Side-chain swaps in a minibinder against chloramphenicol phosphotransferase

A tyrosine on a glycine-rich loop marks one edge of the binding site on chloramphenicol phosphotransferase. The rest of the site mixes arginines and acidic residues with prolines and methionines, and a 92-residue minibinder meets it mainly through a four-stranded sheet. All structures and binding effects described here are computed, and none has been measured.

Target: MPTNDAPRLGRVIILNGAPRSGKSSLVRAIQDTVPGTWLNLGVDGQMASLPPQLMPGIGLRPGGERPDLEADVLRLYQLLFRTIRLTATAGFDIVADLGMHEDYATPLNILDQCARALAPLGTLLIGIDCTIEEIMRRRNADTKGGYYAAGDVPPPPVLRWQSAVHAEKSYDIQLDMSKLTPREGAGRIALLLASPPQKTVLQQHLSALDPAF

Starting binder: MSEEEFEEKTFEFADLFLEELKKNGLEIEYHELEKEPHVYELYIEFKSGSRLSLVITRESFYPGSNSPLYPSGPFDSDAVEKIAKKILKKFQ

A model of the two together, with the target as the first chain:
Amino acid sequence: MPTNDAPRLGRVIILNGAPRSGKSSLVRAIQDTVPGTWLNLGVDGQMASLPPQLMPGIGLRPGGERPDLEADVLRLYQLLFRTIRLTATAGFDIVADLGMHEDYATPLNILDQCARALAPLGTLLIGIDCTIEEIMRRRNADTKGGYYAAGDVPPPPVLRWQSAVHAEKSYDIQLDMSKLTPREGAGRIALLLASPPQKTVLQQHLSALDPAF
Amino acid sequence: MSEEEFEEKTFEFADLFLEELKKNGLEIEYHELEKEPHVYELYIEFKSGSRLSLVITRESFYPGSNSPLYPSGPFDSDAVEKIAKKILKKFQ
């Protein structure tokens, strides 16, 4: 029999939202203020390990511009979800900064894969909203060279992200990070962790995929 | 190469590449240069509806290297790839 010194199962939360919706600042606030050892296992960390031909990996924009990459996007999401599960089993808490969507050239069913791998852990799925105005402000203020054409007109990728990232998804909570500070958002997440739902939205999704018959 | 040198070369390349595409009649609706872990992605949407992704690394600026180019939609991808390679050689 295993001993009583096995680590407790880590908690898993997923922050799902468009780029520049405030997810990275929220991750840092969670790491700073929510009890636990919170590892960020999201888009940026996985990208750091990729060879150039797989870029941008699971960060691929909605709109179907890389049909050649889509099989690898699916495999990389599956790898990430397995990595998260293994990490939680080792007793670490995980916050995953993601932008799951389904606007690819072919159906990938990323939420199905997420639910199959992570719903049994009680993973909380958190929607991160941000107004287009605030996203554009953050884009235009970016001094790291992430954009050549500044302006007030939202570019096509911004509009596609706003349309795609929350499409056909339900969340355990949804946070508007154009209204909340990162610390306030982390506080909302701490409350959810202290009193989680009886059945998470990922568990509801998984039940719908595999009905009893 | 340093992060600053990589960024400077990438910006110069991107400017020259965008200019050359326009000279070749490829009208651009939108472009962006995204900084990712250890690469840049130059993403372009043309007024035709075609789209182009080009991955730029530190190795792109060394002799004999390539930057992968991923067109979506109808256009002469061989011609565009030759433009990218010719311009990259100016940085080697």

Each mutant is built on and compared with the template, the best design so far. Swapped residues always belong to the binder.

(1) Phe11 to His changes a first-helix residue that has no steady target contact. The mutant's predicted association with the target is favored over the template's. His11 hydrogen bonds to the backbone of target Gly145 and packs against Tyr147, while binder Glu7 gains contact with Gly145. Histidine probably suits this loop because its ring offers a polar group that phenylalanine lacks. This mutant becomes the template.

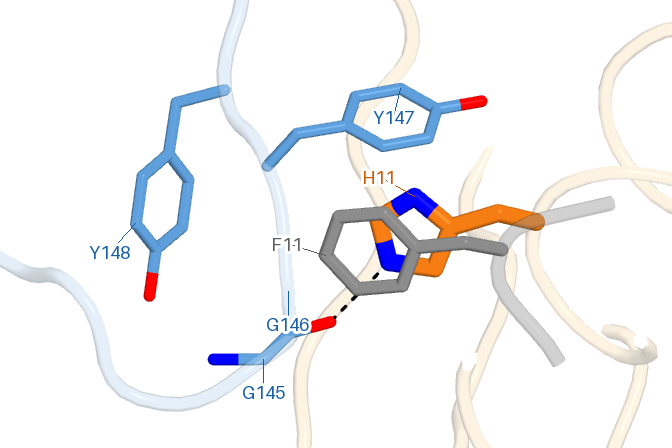
Phe11 to His beside target Gly145, Gly146, Tyr147 and Tyr148, with the old side chain gray, the new one orange and target residues blue. Here and below, any dashes link polar atoms that lie close in one sampled model; a bond that most other predictions lack is treated as absent in the text.

(2) His31 to Tyr alters a first-strand residue resting against target Tyr147. Affinity is estimated to be close to the template's. Tyr31 extends the packing to target Tyr148 and Ala149 and pairs with the Ala149 backbone, and binder Asp15 hydrogen bonds to Tyr147. However, binder Glu32 loses its salt bridge to target Arg139, which may offset these gains. The template stays.

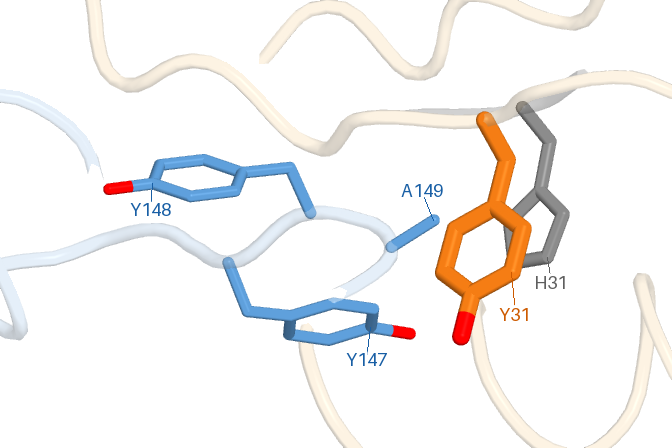
His31 to Tyr with target Tyr147, Tyr148 and Ala149.

(3) Tyr70 to Gln and Ser72 to Glu replace fourth-strand residues that lie against target Arg66 and Glu65, respectively. Together they sharply lower predicted affinity. Gln70 only grazes those residues, and Glu72 finds no steady partner. Losing the ring and placing an acid near target Glu65 could both contribute.

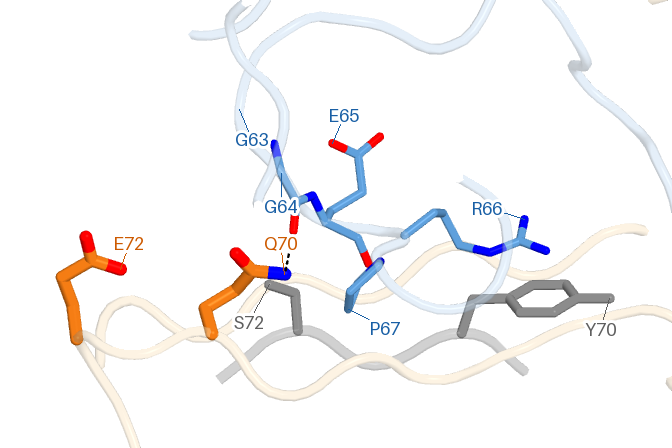
Tyr70 to Gln and Ser72 to Glu near target Gly63 through Pro67, with the old binder superposed on the new pose.

(4) Glu7 to Lys, in the first helix, and Glu36 to Leu, in the first strand, change residues touching target Gly145 and Met47, respectively. With both included, the binder is expected to outbind the template. Each new side chain keeps the same partner, although binder Glu34 loses a salt bridge to target Arg20. Leucine is a plausible match for nonpolar methionine, but neither swap can be credited alone. Both are carried into the new template.

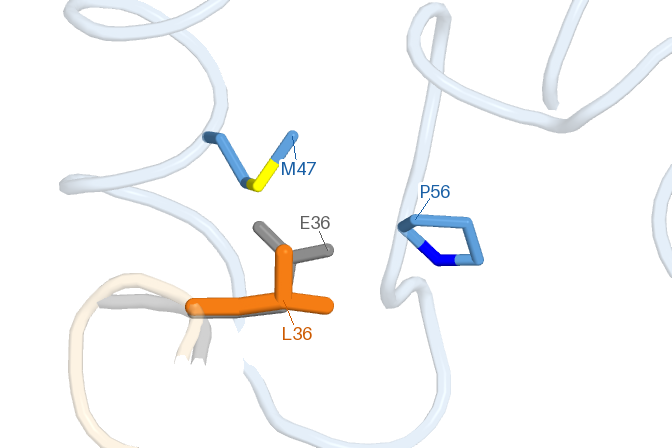
Glu36 to Leu with target Met47 and Pro56.

(5) Ser53 to Asp affects a third-strand residue that just brushes target Arg61 and Arg66. The swap is predicted to be unfavorable for binding. Asp53 forms salt bridges with both arginines but also sits near target Glu65, and binder Tyr70 and Ser72 lose their hold on Arg66 and Glu65. Charge repulsion and the disturbed packing seem to outweigh the new ion pairs.

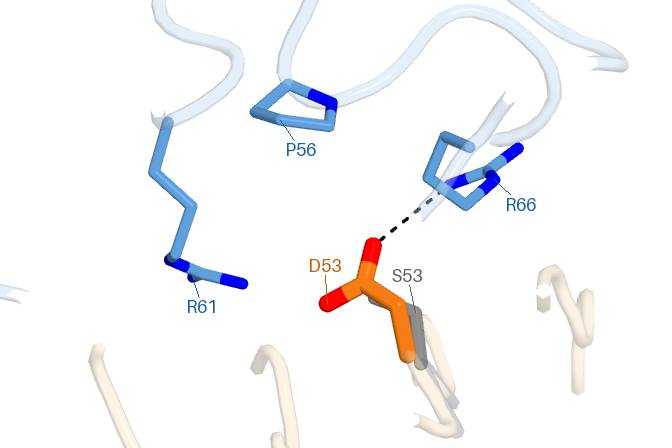
Ser53 to Asp with target Pro56, Arg61 and Arg66.

(6) Glu45 to Lys accompanies Tyr70 to Phe. Second-strand Glu45 touches target Pro156 and forms a salt bridge with Arg160, while Tyr70 leans on Arg66. Once both swaps are made, the modelled interaction is severely undermined. Phe70 still meets Arg66, but Lys45 has no stable contact, and the hydrogen bonds from binder His11 to target Gly145 and binder Tyr30 to target Arg139 disappear. Charge reversal beside Arg160 is a likely cause, though the lost hydroxyl may also matter.

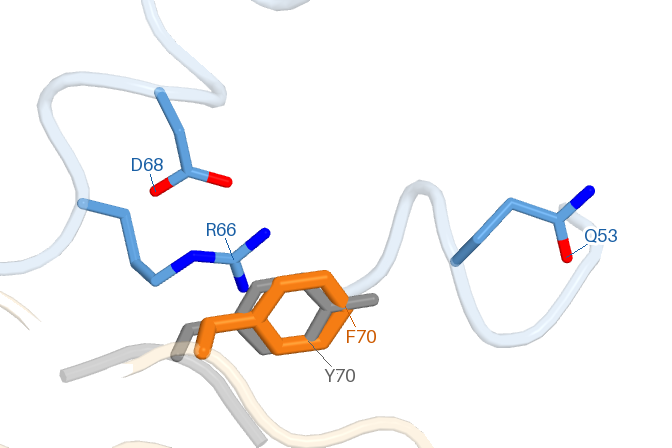
Tyr70 to Phe with target Gln53, Arg66 and Asp68.

(7) Tyr43 to Gln replaces a second-strand ring that packs against target Arg61, Glu65 and Pro157. Predicted association is disfavored relative to the template. Gln43 touches and hydrogen bonds to Arg61 but no longer reaches the other residues, and binder Glu41 loses its salt bridge to Arg61. The broad ring apparently fills this space better, and may hold the arginine in place.

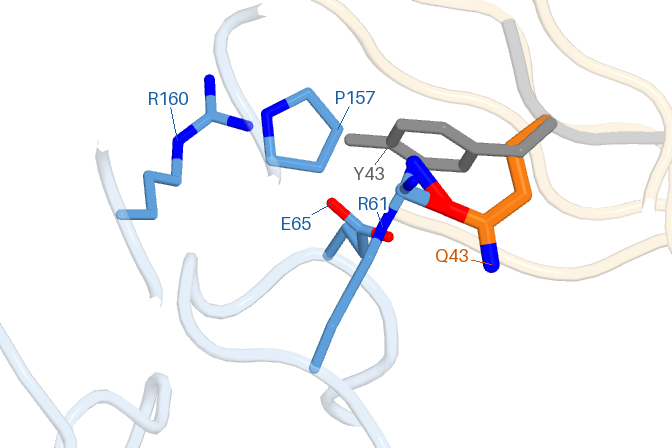
Tyr43 to Gln with target Arg61, Glu65, Pro157 and Arg160.

(8) Tyr43 to Arg changes the same ring, while Ser53 to His enlarges the residue lightly touching target Arg61 and Arg66. Affinity is estimated to be far lower than the template's. Arg43 lies against like-charged Arg61, and the salt bridge from binder Glu41 is again lost. His53 contacts target Glu65 and Arg66, while binder Ser72 leaves Glu65. Repulsion and crowding may each play a part.

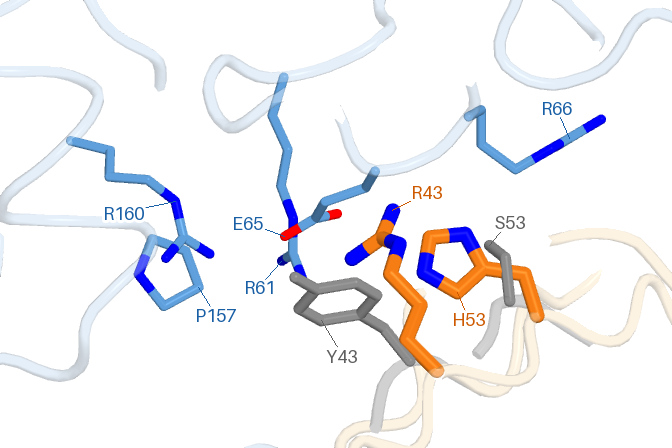
Tyr43 to Arg and Ser53 to His with target Arg61, Glu65, Arg66, Pro157 and Arg160.

(9) Tyr30 to Ser is combined with Tyr43 to Phe. First-strand Tyr30 hydrogen bonds to target Arg139 and covers Pro155, Pro156 and Pro157, while Tyr43 spans Arg61, Glu65 and Pro157. Against the template baseline, the pair greatly lowers predicted affinity. The binder cannot be placed reliably, so no new contacts can be assigned. Stripping a ring from the prolines is the more drastic change, but its effect is not isolated.

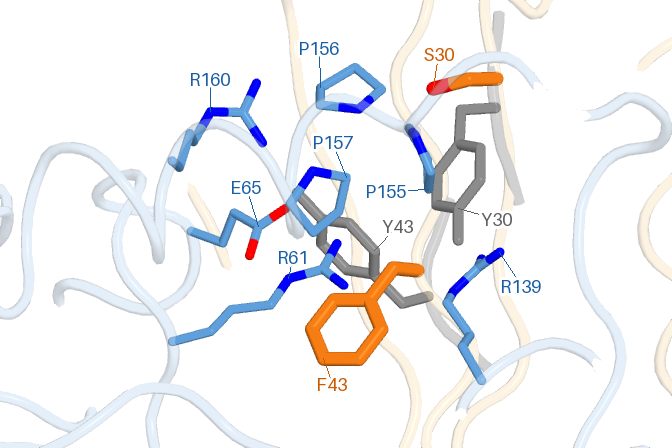
Tyr30 to Ser and Tyr43 to Phe with target Arg61, Glu65, Arg139, Pro155 through Pro157 and Arg160.

(10) Tyr70 to Gln, now alone, removes the ring lying on target Arg66. With this swap, the binder is expected to underperform the template. Gln70 makes only a glancing contact with target Gln53, and binder Ser72 shifts from target Glu65 to hydrogen bond with Arg66. That bond seems a poor substitute for tyrosine's flat face against the arginine.

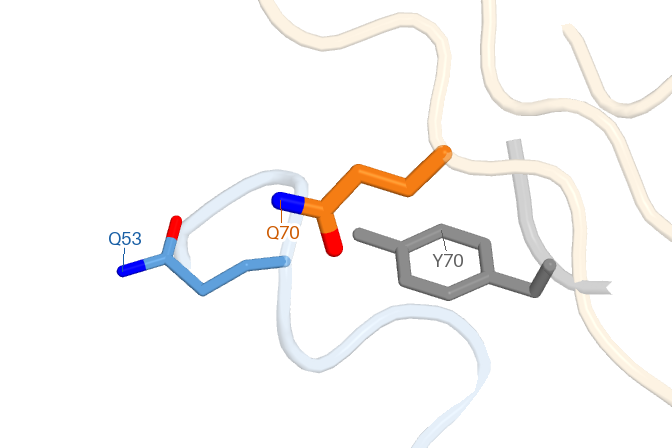
Tyr70 to Gln near target Gln53, with the old binder superposed on the new pose.

(11) Ser72 to Asn enlarges the small residue touching target Glu65. The swap is computed to be unfavorable for binding. Asn72, like Glu72 in mutant 3, keeps no steady contact. Since asparagine is neutral, size or shape may matter here apart from charge.

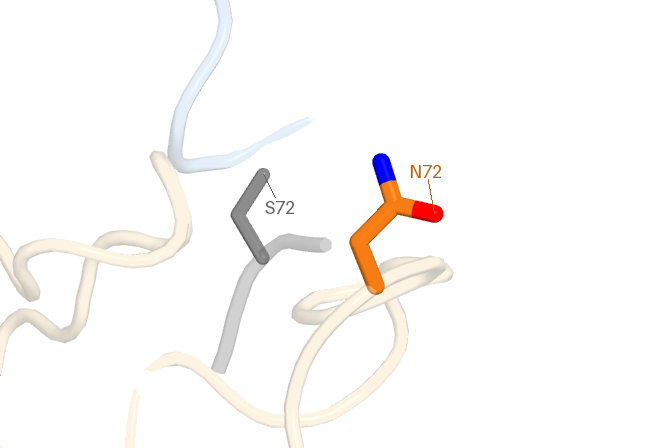
Ser72 to Asn, with the old binder superposed on the new pose and no target residue close enough to draw.

(12) Arg51 to Asn shortens a third-strand residue that hydrogen bonds to the backbone of target Gly63 and packs against Glu65, close to like-charged Arg160. Once the swap is made, the predicted interaction is weakened. Asn51 retains Glu65 but loses Gly63, while binder Tyr43 gains a hydrogen bond to Arg160. Arginine's reach to the backbone appears to be worth the nearby positive charge.

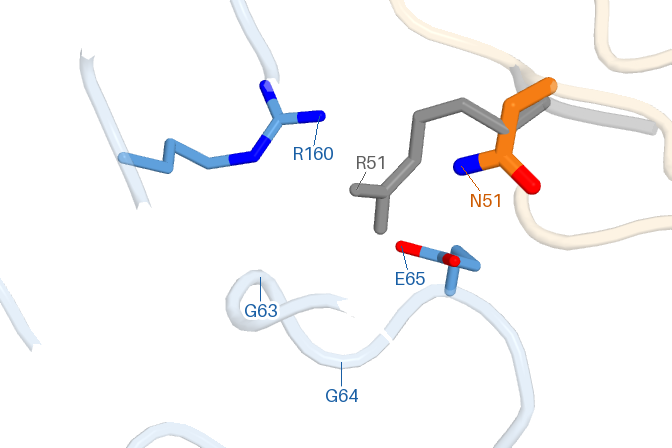
Arg51 to Asn with target Gly63, Gly64, Glu65 and Arg160.

(13) Val39 to Gln is paired with Tyr70 to Phe. Second-strand Val39 rests on target Pro52 and Met55, and Tyr70 on Arg66. Modelled association is strongly disfavored relative to the template. Both new residues keep those partners, and Phe70 adds target Asp68, but binder Leu36 and His38 lose target Met47 and Ala48, respectively. A polar amide may fit this nonpolar patch poorly, although the two swaps cannot be separated.

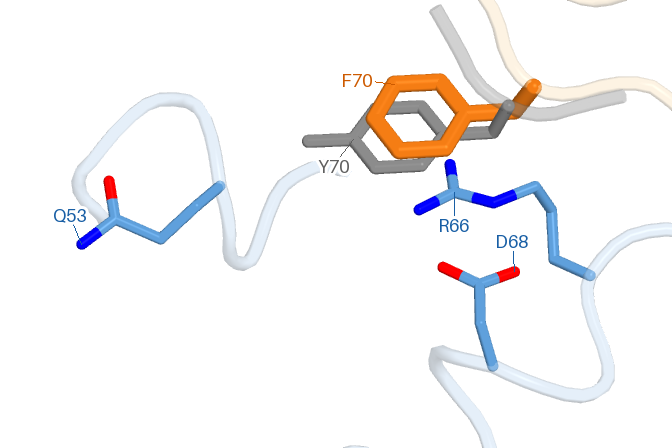
Tyr70 to Phe beside target Gln53, Arg66 and Asp68.

(14) His11 to Lys and Leu36 to Lys change the residue bonded to target Gly145 and the one resting on target Met47. Affinity is estimated to be lower than the template's. Lys11 touches target Tyr147 but lacks the backbone hydrogen bond. Lys36 contacts Met47 and Pro56 while bringing positive charge near target Arg61, and binder Tyr70 leaves target Arg66. Either swap could account for the decline.

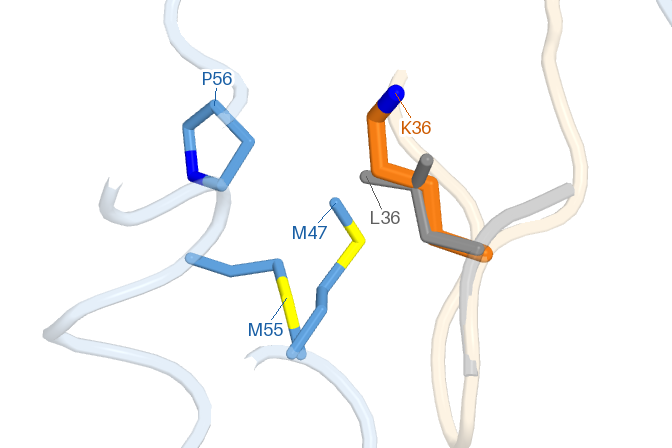
Leu36 to Lys with target Met47, Met55 and Pro56.

(15) Leu36 to Val and Tyr70 to Phe trim the residues contacting target Met47 and Arg66. Together they reduce predicted affinity from the template baseline. Val36 still touches Met47, whereas Phe70 has no consistent partner. Every mutant containing Phe70 so far fares worse, hinting that the hydroxyl matters, but each also carries another swap.

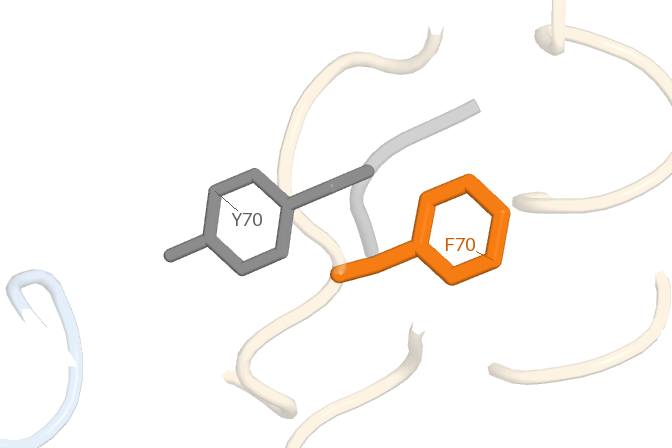
Tyr70 to Phe, with the old binder superposed on the new pose and no target residue near enough to show.

(16) Ser50 to Gly removes a third-strand side chain with no steady target contact. The binder is expected to track the template closely. Gly50 likewise stays clear of the target, which probably explains the tolerance. Elsewhere, binder Ser72 gains a hydrogen bond to the backbone of target Glu65, and binder His38 loses packing on target Ala48. The swap is not retained.

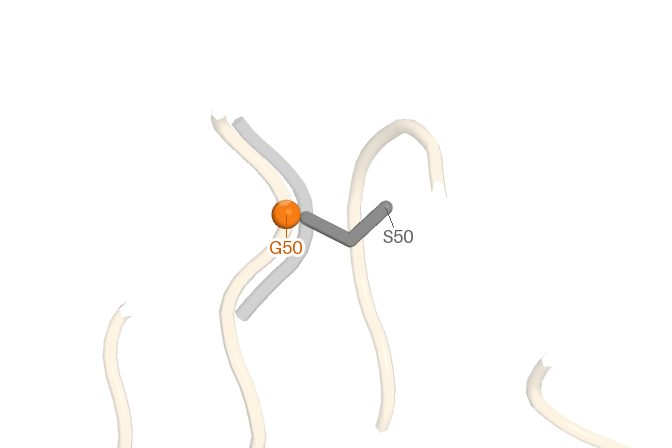
Ser50 to Gly, with no target residue close enough to draw.

The best design is mutant 4, which carries Glu7 to Lys, Phe11 to His and Glu36 to Leu. It is predicted to bind better than the starting design, with a confidently modelled interface.

Final binder: MSEEEFKEKTHEFADLFLEELKKNGLEIEYHELEKLPHVYELYIEFKSGSRLSLVITRESFYPGSNSPLYPSGPFDSDAVEKIAKKILKKFQ

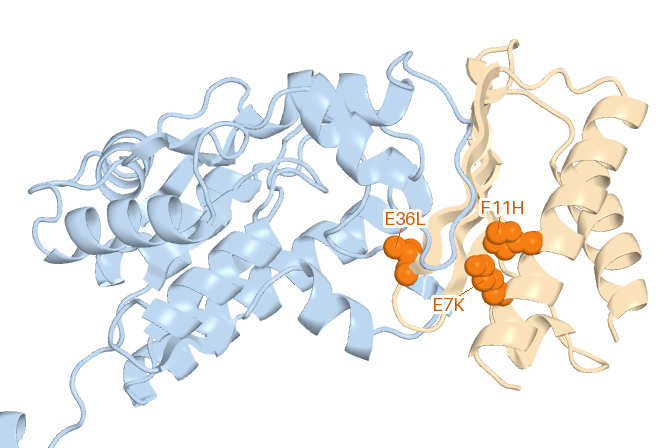
The final complex, with the target pale blue, the binder pale orange and side chains that differ from the start as orange spheres.

The predictions favor a binder that grips the target's glycine-rich loop, with His11 hydrogen bonding to the Gly145 backbone and binder Leu33 pairing with the Tyr147 backbone. In the central sheet, they favor tyrosines at binder positions 43 and 70 against target Arg61 and Arg66, a long hydrogen-bond donor at 51 reaching target Gly63, and a small serine at 53 and at 72.

Other preferences rest on combined swaps and are less certain: Tyr30 over the target's run of prolines, Glu45 opposite target Arg160, Lys7 beside target Gly145, and nonpolar Leu36 and Val39 on target Met47, Pro52 and Met55. Binder positions 31 and 50 tolerate the swaps tried. The predictions argue against removing the tyrosine rings, adding positive charge beside target Arg61 or Arg160, placing acids near target Glu65, and gaining salt bridges at the expense of existing packing.